Side-chain edits in a minibinder against an HD/PDEase domain-containing protein

The target is an HD/PDEase domain-containing protein from the Parcubacteria group: MNRKEFFDKINGFVSVEDNKKISQAYWLAKEVHREQKRDGGERYFEHCRRVALFLIEHGSTNADEIITALLHDCVEDGFVPDDLLEKLFGATVSGAVETLSKITRIFDEATGAVKEKKKKNLDDYFRKIFESAVFIRRVKLADRLDNLRSMDIWPEKRKQKYLLETEKYILPIALATDMRFYNELLVE

The starting minibinder is: MTKEEVGKKVLEIIEKYKEPLDANPMNEKADEEELEDIKKLVLEIAGGKELTEFEFKNALQKLDISIWFFRHVGNVEEGKKYYKMAWDLLN

Predicted starting complex, target first:
Amino acid sequence: MNRKEFFDKINGFVSVEDNKKISQAYWLAKEVHREQKRDGGERYFEHCRRVALFLIEHGSTNADEIITALLHDCVEDGFVPDDLLEKLFGATVSGAVETLSKITRIFDEATGAVKEKKKKNLDDYFRKIFESAVFIRRVKLADRLDNLRSMDIWPEKRKQKYLLETEKYILPIALATDMRFYNELLVE
Amino acid sequence: MTKEEVGKKVLEIIEKYKEPLDANPMNEKADEEELEDIKKLVLEIAGGKELTEFEFKNALQKLDISIWFFRHVGNVEEGKKYYKMAWDLLN
Repeated sequence: MNRKEFFDKINGFVSVEDNKKISQAYWLAKEVHREQKRDGGERYFEHCRRVALFLIEHGSTNADEIITALLHDCVEDGFVPDDLLEKLFGATVSGAVETLSKITRIFDEATGAVKEKKKKNLDDYFRKIFESAVFIRRVKLADRLDNLRSMDIWPEKRKQKYLLETEKYILPIALATDMRFYNELLVE
Repeated sequence: MTKEEVGKKVLEIIEKYKEPLDANPMNEKADEEELEDIKKLVLEIAGGKELTEFEFKNALQKLDISIWFFRHVGNVEEGKKYYKMAWDLLN
């Protein structure tokens, strides 16, 4: 899939203003993940784009949801400065990306640059997602689905752990959020 | 190297790859060559200091964001802010 094909699928479903914001998020996510590749050698940005596309194909017209999907790993895997996402996309998006991150960032006070990353408690992480807005939960569900569909090349131990994690934390979120995602997660 | 010299290098990198990336933003060869030039710039800013993976990636991403502001947003002041931040991180 390329950029043109991605935007062809959202044209006519979002406003011109929202399209501009989504385009900015698209390019920012691409730049943030530029050096990063997944285990199969694909660019990490391809995962981010698929998550966003999945939400669009499942009826999303919410620009914040689409932007959050594109940027959901920028905190966890990237080094985006403290206020950049909020400045560009607002508090709703920046808060959503922070919620979806498995790490907490510590910033240099003088520069605003990331100084350190600390892991969140896993139970607390999923609990906060369960308690969050629907669009945040939908992004997490779409993210999980893409990973489940991409896991064939993972070591067996990693696959087993991920499946147990999905059953324990993701299925309850899906059941409470969106039956389409729930049913798709059960097939995987 | 000075912050001003970093800025000159960033603009040179942008200009070097402008034509192929304007013609095809998905040009993988040009994209990879630009990334390698940016990685070299990180090392030049560091002046031979040994960098942890965290330090290297953090500075690299500031240069990536600087280029994004210059190329895609057209915001010179933000572009300058980010390559200066890369310098500050490494010095």

All structures and binding outcomes here are computational predictions, and none has been measured.

1. Our first mutant changes binder Glu34 to Asp, in helix 2, and it ranks worse than the start. Glu34 lies against target Arg34 and forms a salt bridge with it. Aspartate keeps the charge but is one methylene shorter, so reach may matter, although the mutant cannot be placed on the target reliably enough to tell. The start remains the working design.

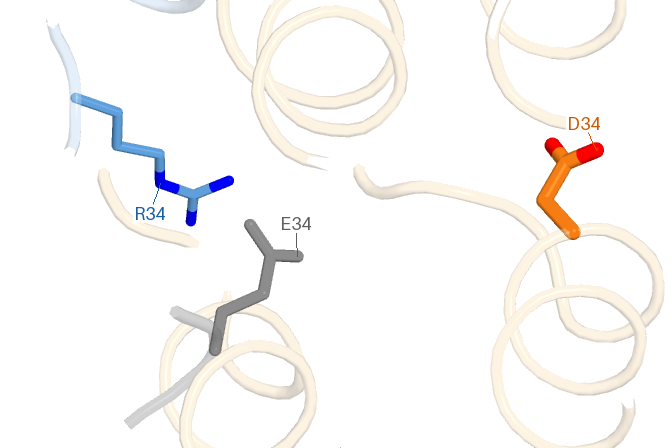
Glu34 to Asp, laid onto the earlier design's pose beside target Arg34, with the old side chain gray, the new one orange and target residues blue. Throughout, dashed lines are the polar contacts of just the one model drawn; some don't hold up in repeat predictions, and the text doesn't count them.

2. Next we take two edits in helix 3, Phe56 to Arg and Lys57 to Trp, and computed binding goes down. In the working design, Phe56 has no consistent partner, while Lys57 rests against target Phe79. The mutant has no dependable pose, so we cannot trace its contacts or assign the loss to either edit.

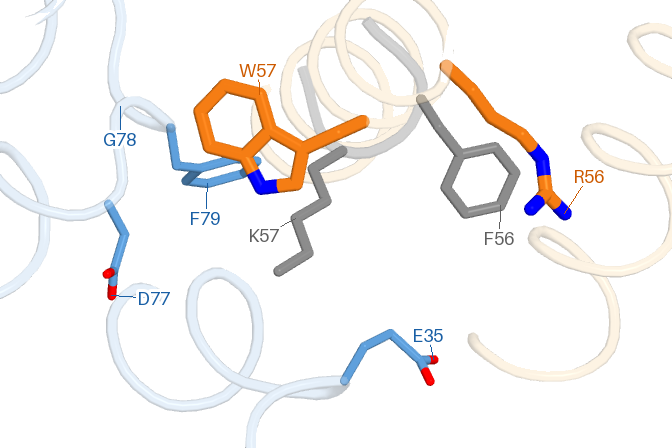
Phe56 to Arg and Lys57 to Trp, with target Glu35, Asp77, Gly78 and Phe79.

3. Changing binder Glu34 to Met is predicted to weaken binding. Methionine is long enough to lie along target Arg34, but it has no charge for a salt bridge. The modelled complex is again uncertain, so we can only infer that length alone does not replace glutamate.

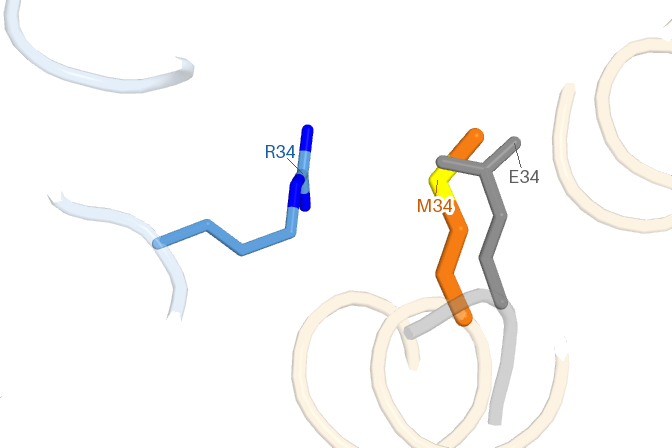
Glu34 to Met, beside target Arg34.

4. With Phe69 to Glu, in helix 3, the binder ranks worse. The phenylalanine ring sits against target Leu84, and the mutant finds no convincing position on the target. A likely reason is that a carboxylate is costly to strip of water and gets nothing back from a leucine.

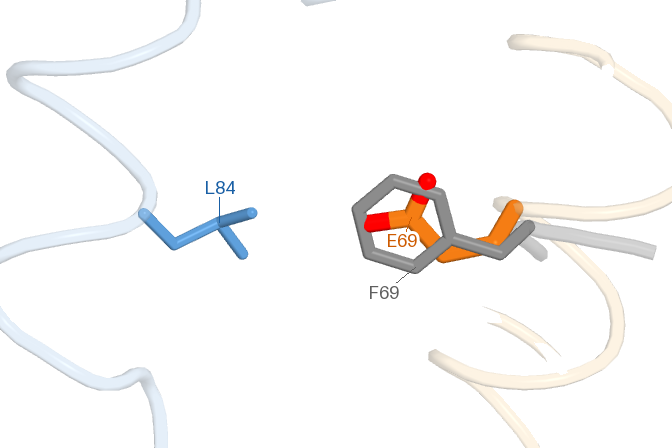
Phe69 to Glu, beside target Leu84.

5. This mutant combines Asp64 to Gln and Val73 to Asn, both in helix 3, and it ranks far better. Asp64 forms a salt bridge with target Arg34 but also sits near the negative charge of target Glu31. Neutral Gln64 gives up the bridge, lies against Glu31 and hydrogen bonds to its side chain and backbone. Asn73 adds a hydrogen bond to target Gln24, where valine has no lasting contact. Nearby packing shifts too, with binder Ile65 reaching target Pro81 and binder Phe69 reaching target Leu88. Relief of repulsion and new hydrogen bonds could both contribute, but we cannot divide the credit. Both edits enter the working design.

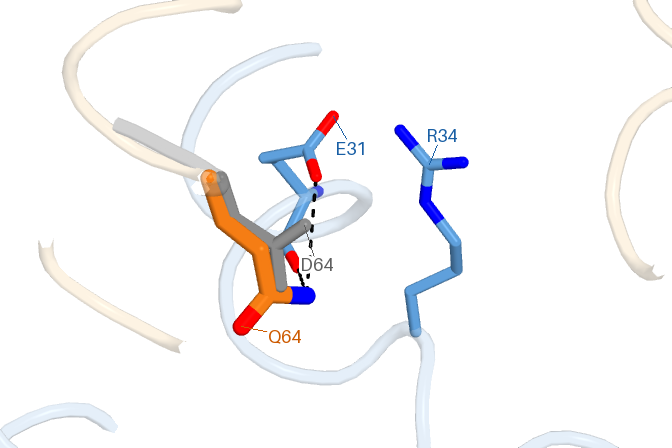
Asp64 to Gln, with target Glu31 and Arg34.

6. On this new background, binder Glu34 to Asp leaves computed binding about the same. Either acid forms the salt bridge with target Arg34. Binder Asp31 and Glu32 lose their bridges to target Arg43, at no evident cost. The contrast with the first mutant suggests that the effect of shortening this side chain depends on the rest of the interface. We keep Glu34.

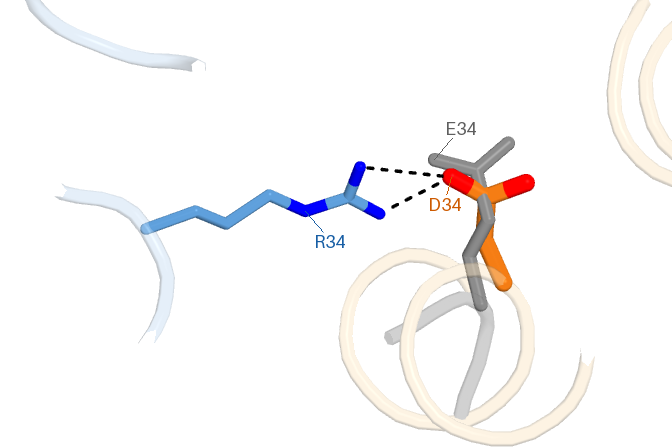
Glu34 to Asp, with target Arg34.

7. When binder Gln64 goes to Tyr, computed binding falls. The ring lies against target Glu31 and Arg34, but glutamine's hydrogen bonds to Glu31 disappear, and binder Asp31 and Leu35 stop packing against target Arg34. This polar spot seems better served by a well-placed amide than by aromatic bulk, and Gln64 stays.

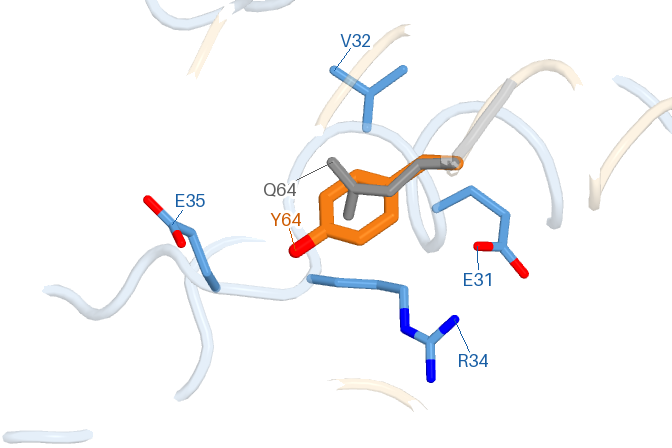
Gln64 to Tyr, among target Glu31, Val32, Arg34 and Glu35.

8. The edit Trp68 to Tyr, in binder helix 3, makes little difference to the ranking. Tryptophan covers target Gln24, Trp27, Leu28 and Leu88. Tyrosine keeps most of that patch, trades Leu88 for Glu31 and hydrogen bonds to Gln24. Either aromatic ring appears to suit this surface, and the working design retains Trp68.

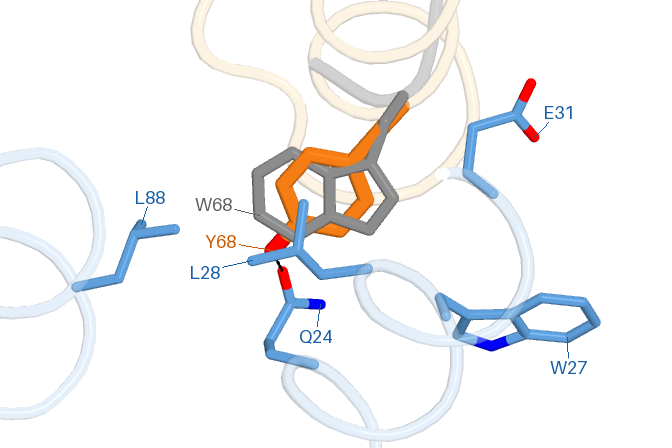
Trp68 to Tyr, with target Gln24, Trp27, Leu28, Glu31 and Leu88.

9. In the binder loop before helix 2, Met26 to Asp is predicted to strengthen binding. Methionine only grazes target Asn2, Lys30 and Glu46, whereas aspartate forms salt bridges with target Arg3 and Lys30. Binder Glu28 also settles against target Arg43. An acid plausibly suits these basic neighbours better than a loosely placed hydrophobic chain does. We carry Asp26 forward.

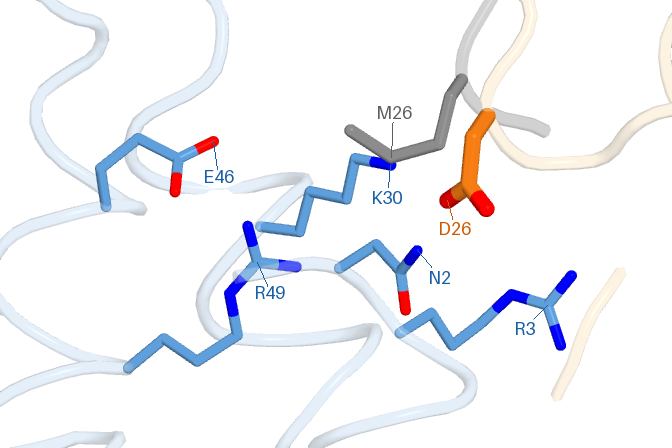
Met26 to Asp, with target Asn2, Arg3, Lys30, Glu46 and Arg49.

10. With Asp26 in place, binder Glu34 to Asp ranks worse. The salt bridge to target Arg34 survives, and the acid is no longer close to the like charge of target Glu31, so the local contacts do not explain the drop. Farther off, binder Glu28 loses its packing against target Arg43. Glutamate stays, having matched or outranked aspartate on each background.

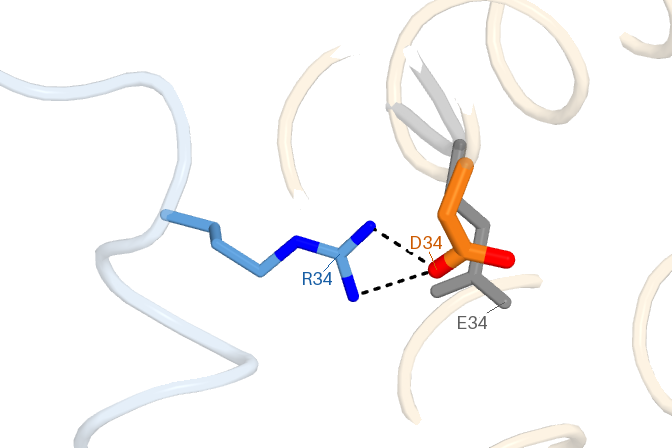
Glu34 to Asp, next to target Arg34.

11. Computed binding holds roughly steady with Glu28 to Ile, in binder helix 2. Glutamate lies against target Arg43, while isoleucine just brushes it, and binder Glu32 loses its bridge to the same arginine. The packing at position 28 therefore looks dispensable, which also makes it a doubtful explanation for the previous result. The edit is left behind.

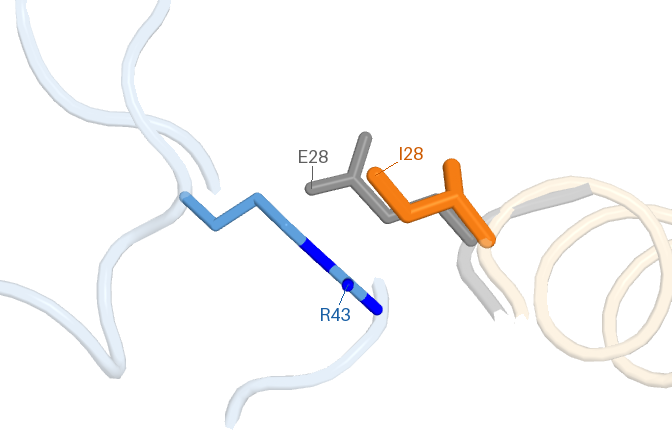
Glu28 to Ile, beside target Arg43.

12. Now binder Lys62 goes to Phe, in helix 3, and computed binding goes up. Both residues sit against target Pro81 and Ala113, and only lysine hydrogen bonds to the backbone of target Phe79. A ring probably suits these nonpolar loop residues well enough to outweigh that lost bond. The binder's loop contacts change as well: Asp26 exchanges its salt bridges for packing against target Asn2 and a hydrogen bond to the backbone of target Arg3, while the backbone of binder Pro25 bonds to target Lys30. The gain may thus not be entirely local. Phe62 joins the working design.

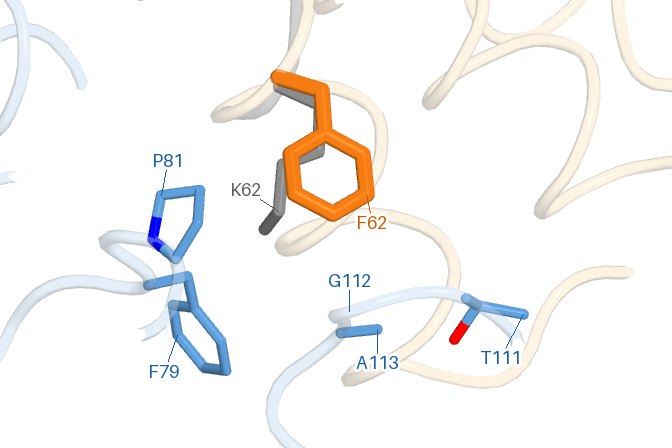
Lys62 to Phe, with target Phe79, Pro81, Thr111, Gly112 and Ala113.

13. The mutant with binder Phe56 to Lys ranks about level with the working design. Phenylalanine makes only glancing contact with target Glu35, and lysine finds no stable partner despite that nearby acid. Tolerance of a positive charge here hints that Trp57 is the trouble in the second mutant, but both the substitution and the background differ. We keep Phe56.

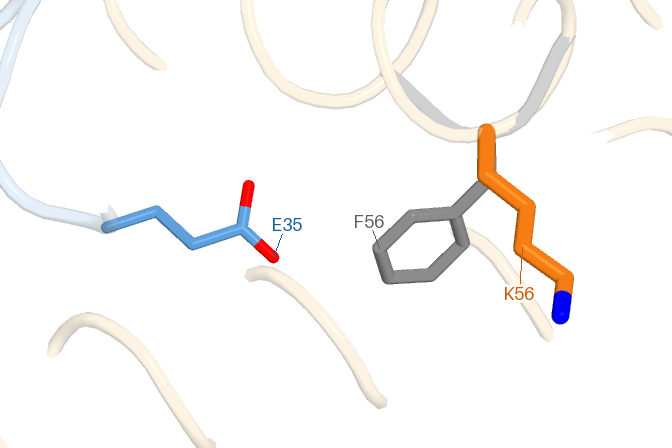
Phe56 to Lys, near target Glu35.

14. Shortening binder Leu60 to Val, in helix 3, lowers computed binding. Leucine only skims target Glu35, and valine has no regular contact. Elsewhere, binder Gln64 loses its hydrogen bond to the side chain of target Glu31, although binder Asp31 gains a salt bridge with target Arg34. Leucine may help position its neighbours, and beta-branched valine is generally less comfortable in a helix. Leu60 remains.

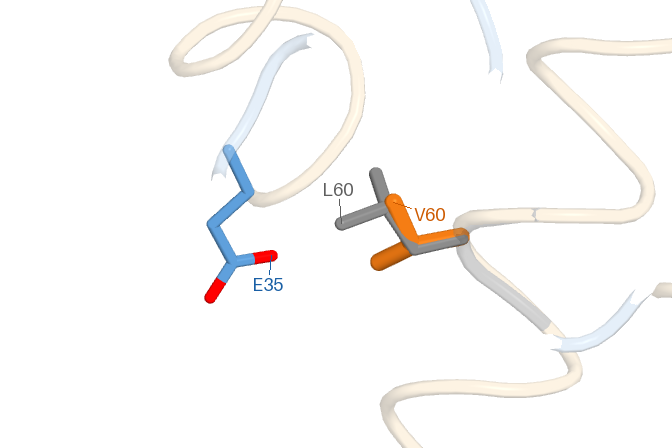
Leu60 to Val, near target Glu35.

15. In binder helix 1, Lys3 to Gln leaves the ranking essentially unchanged. Neither side chain keeps any contact with the target, which fits a position away from the interface. This edit is not carried forward.

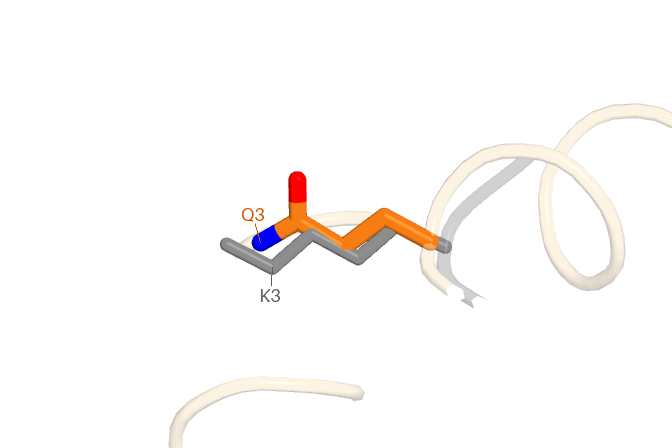
Lys3 to Gln, with no target residue close enough to be drawn.

The best design overall is mutant 12, which carries Met26 to Asp, Lys62 to Phe, Asp64 to Gln and Val73 to Asn. It ranks far better than the start, and its interface is predicted with confidence.

Its sequence is: MTKEEVGKKVLEIIEKYKEPLDANPDNEKADEEELEDIKKLVLEIAGGKELTEFEFKNALQFLQISIWFFRHNGNVEEGKKYYKMAWDLLN

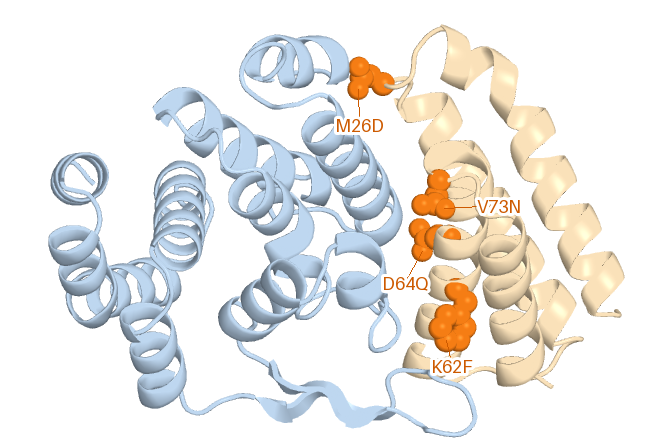
The whole final complex, with the target pale blue, the binder pale orange and the side chains that differ from the start as orange spheres.

So what does this target want from a binder? The predictions favor an interface carried mainly by helix 3, with nonpolar side chains on the target's nonpolar patches. Binder Phe62 covers target Pro81 and Ala113, binder Ile65 and Phe69 meet target Leu84, and either tryptophan or tyrosine at binder position 68 lies against target Trp27 and Leu28. Binder Phe54, Asn58 and Gln61 gather around target Phe79, though no mutant tests them.

At the polar sites, the predictions favor amides at binder positions 64 and 73, introduced together, which hydrogen bond to target Glu31 and Gln24. They also favor aspartate at binder position 26, near target Asn2 and Arg3, and glutamate at binder position 34, facing target Arg34. Binder positions 3, 28 and 56 tolerate the single edits tried.

The changes to avoid, by these predictions, are an acid at binder position 69, tyrosine at 64, a shorter or uncharged residue at 34, and Arg56 together with Trp57. They also disfavor valine at 60, even though the leucine it replaces hardly meets the target.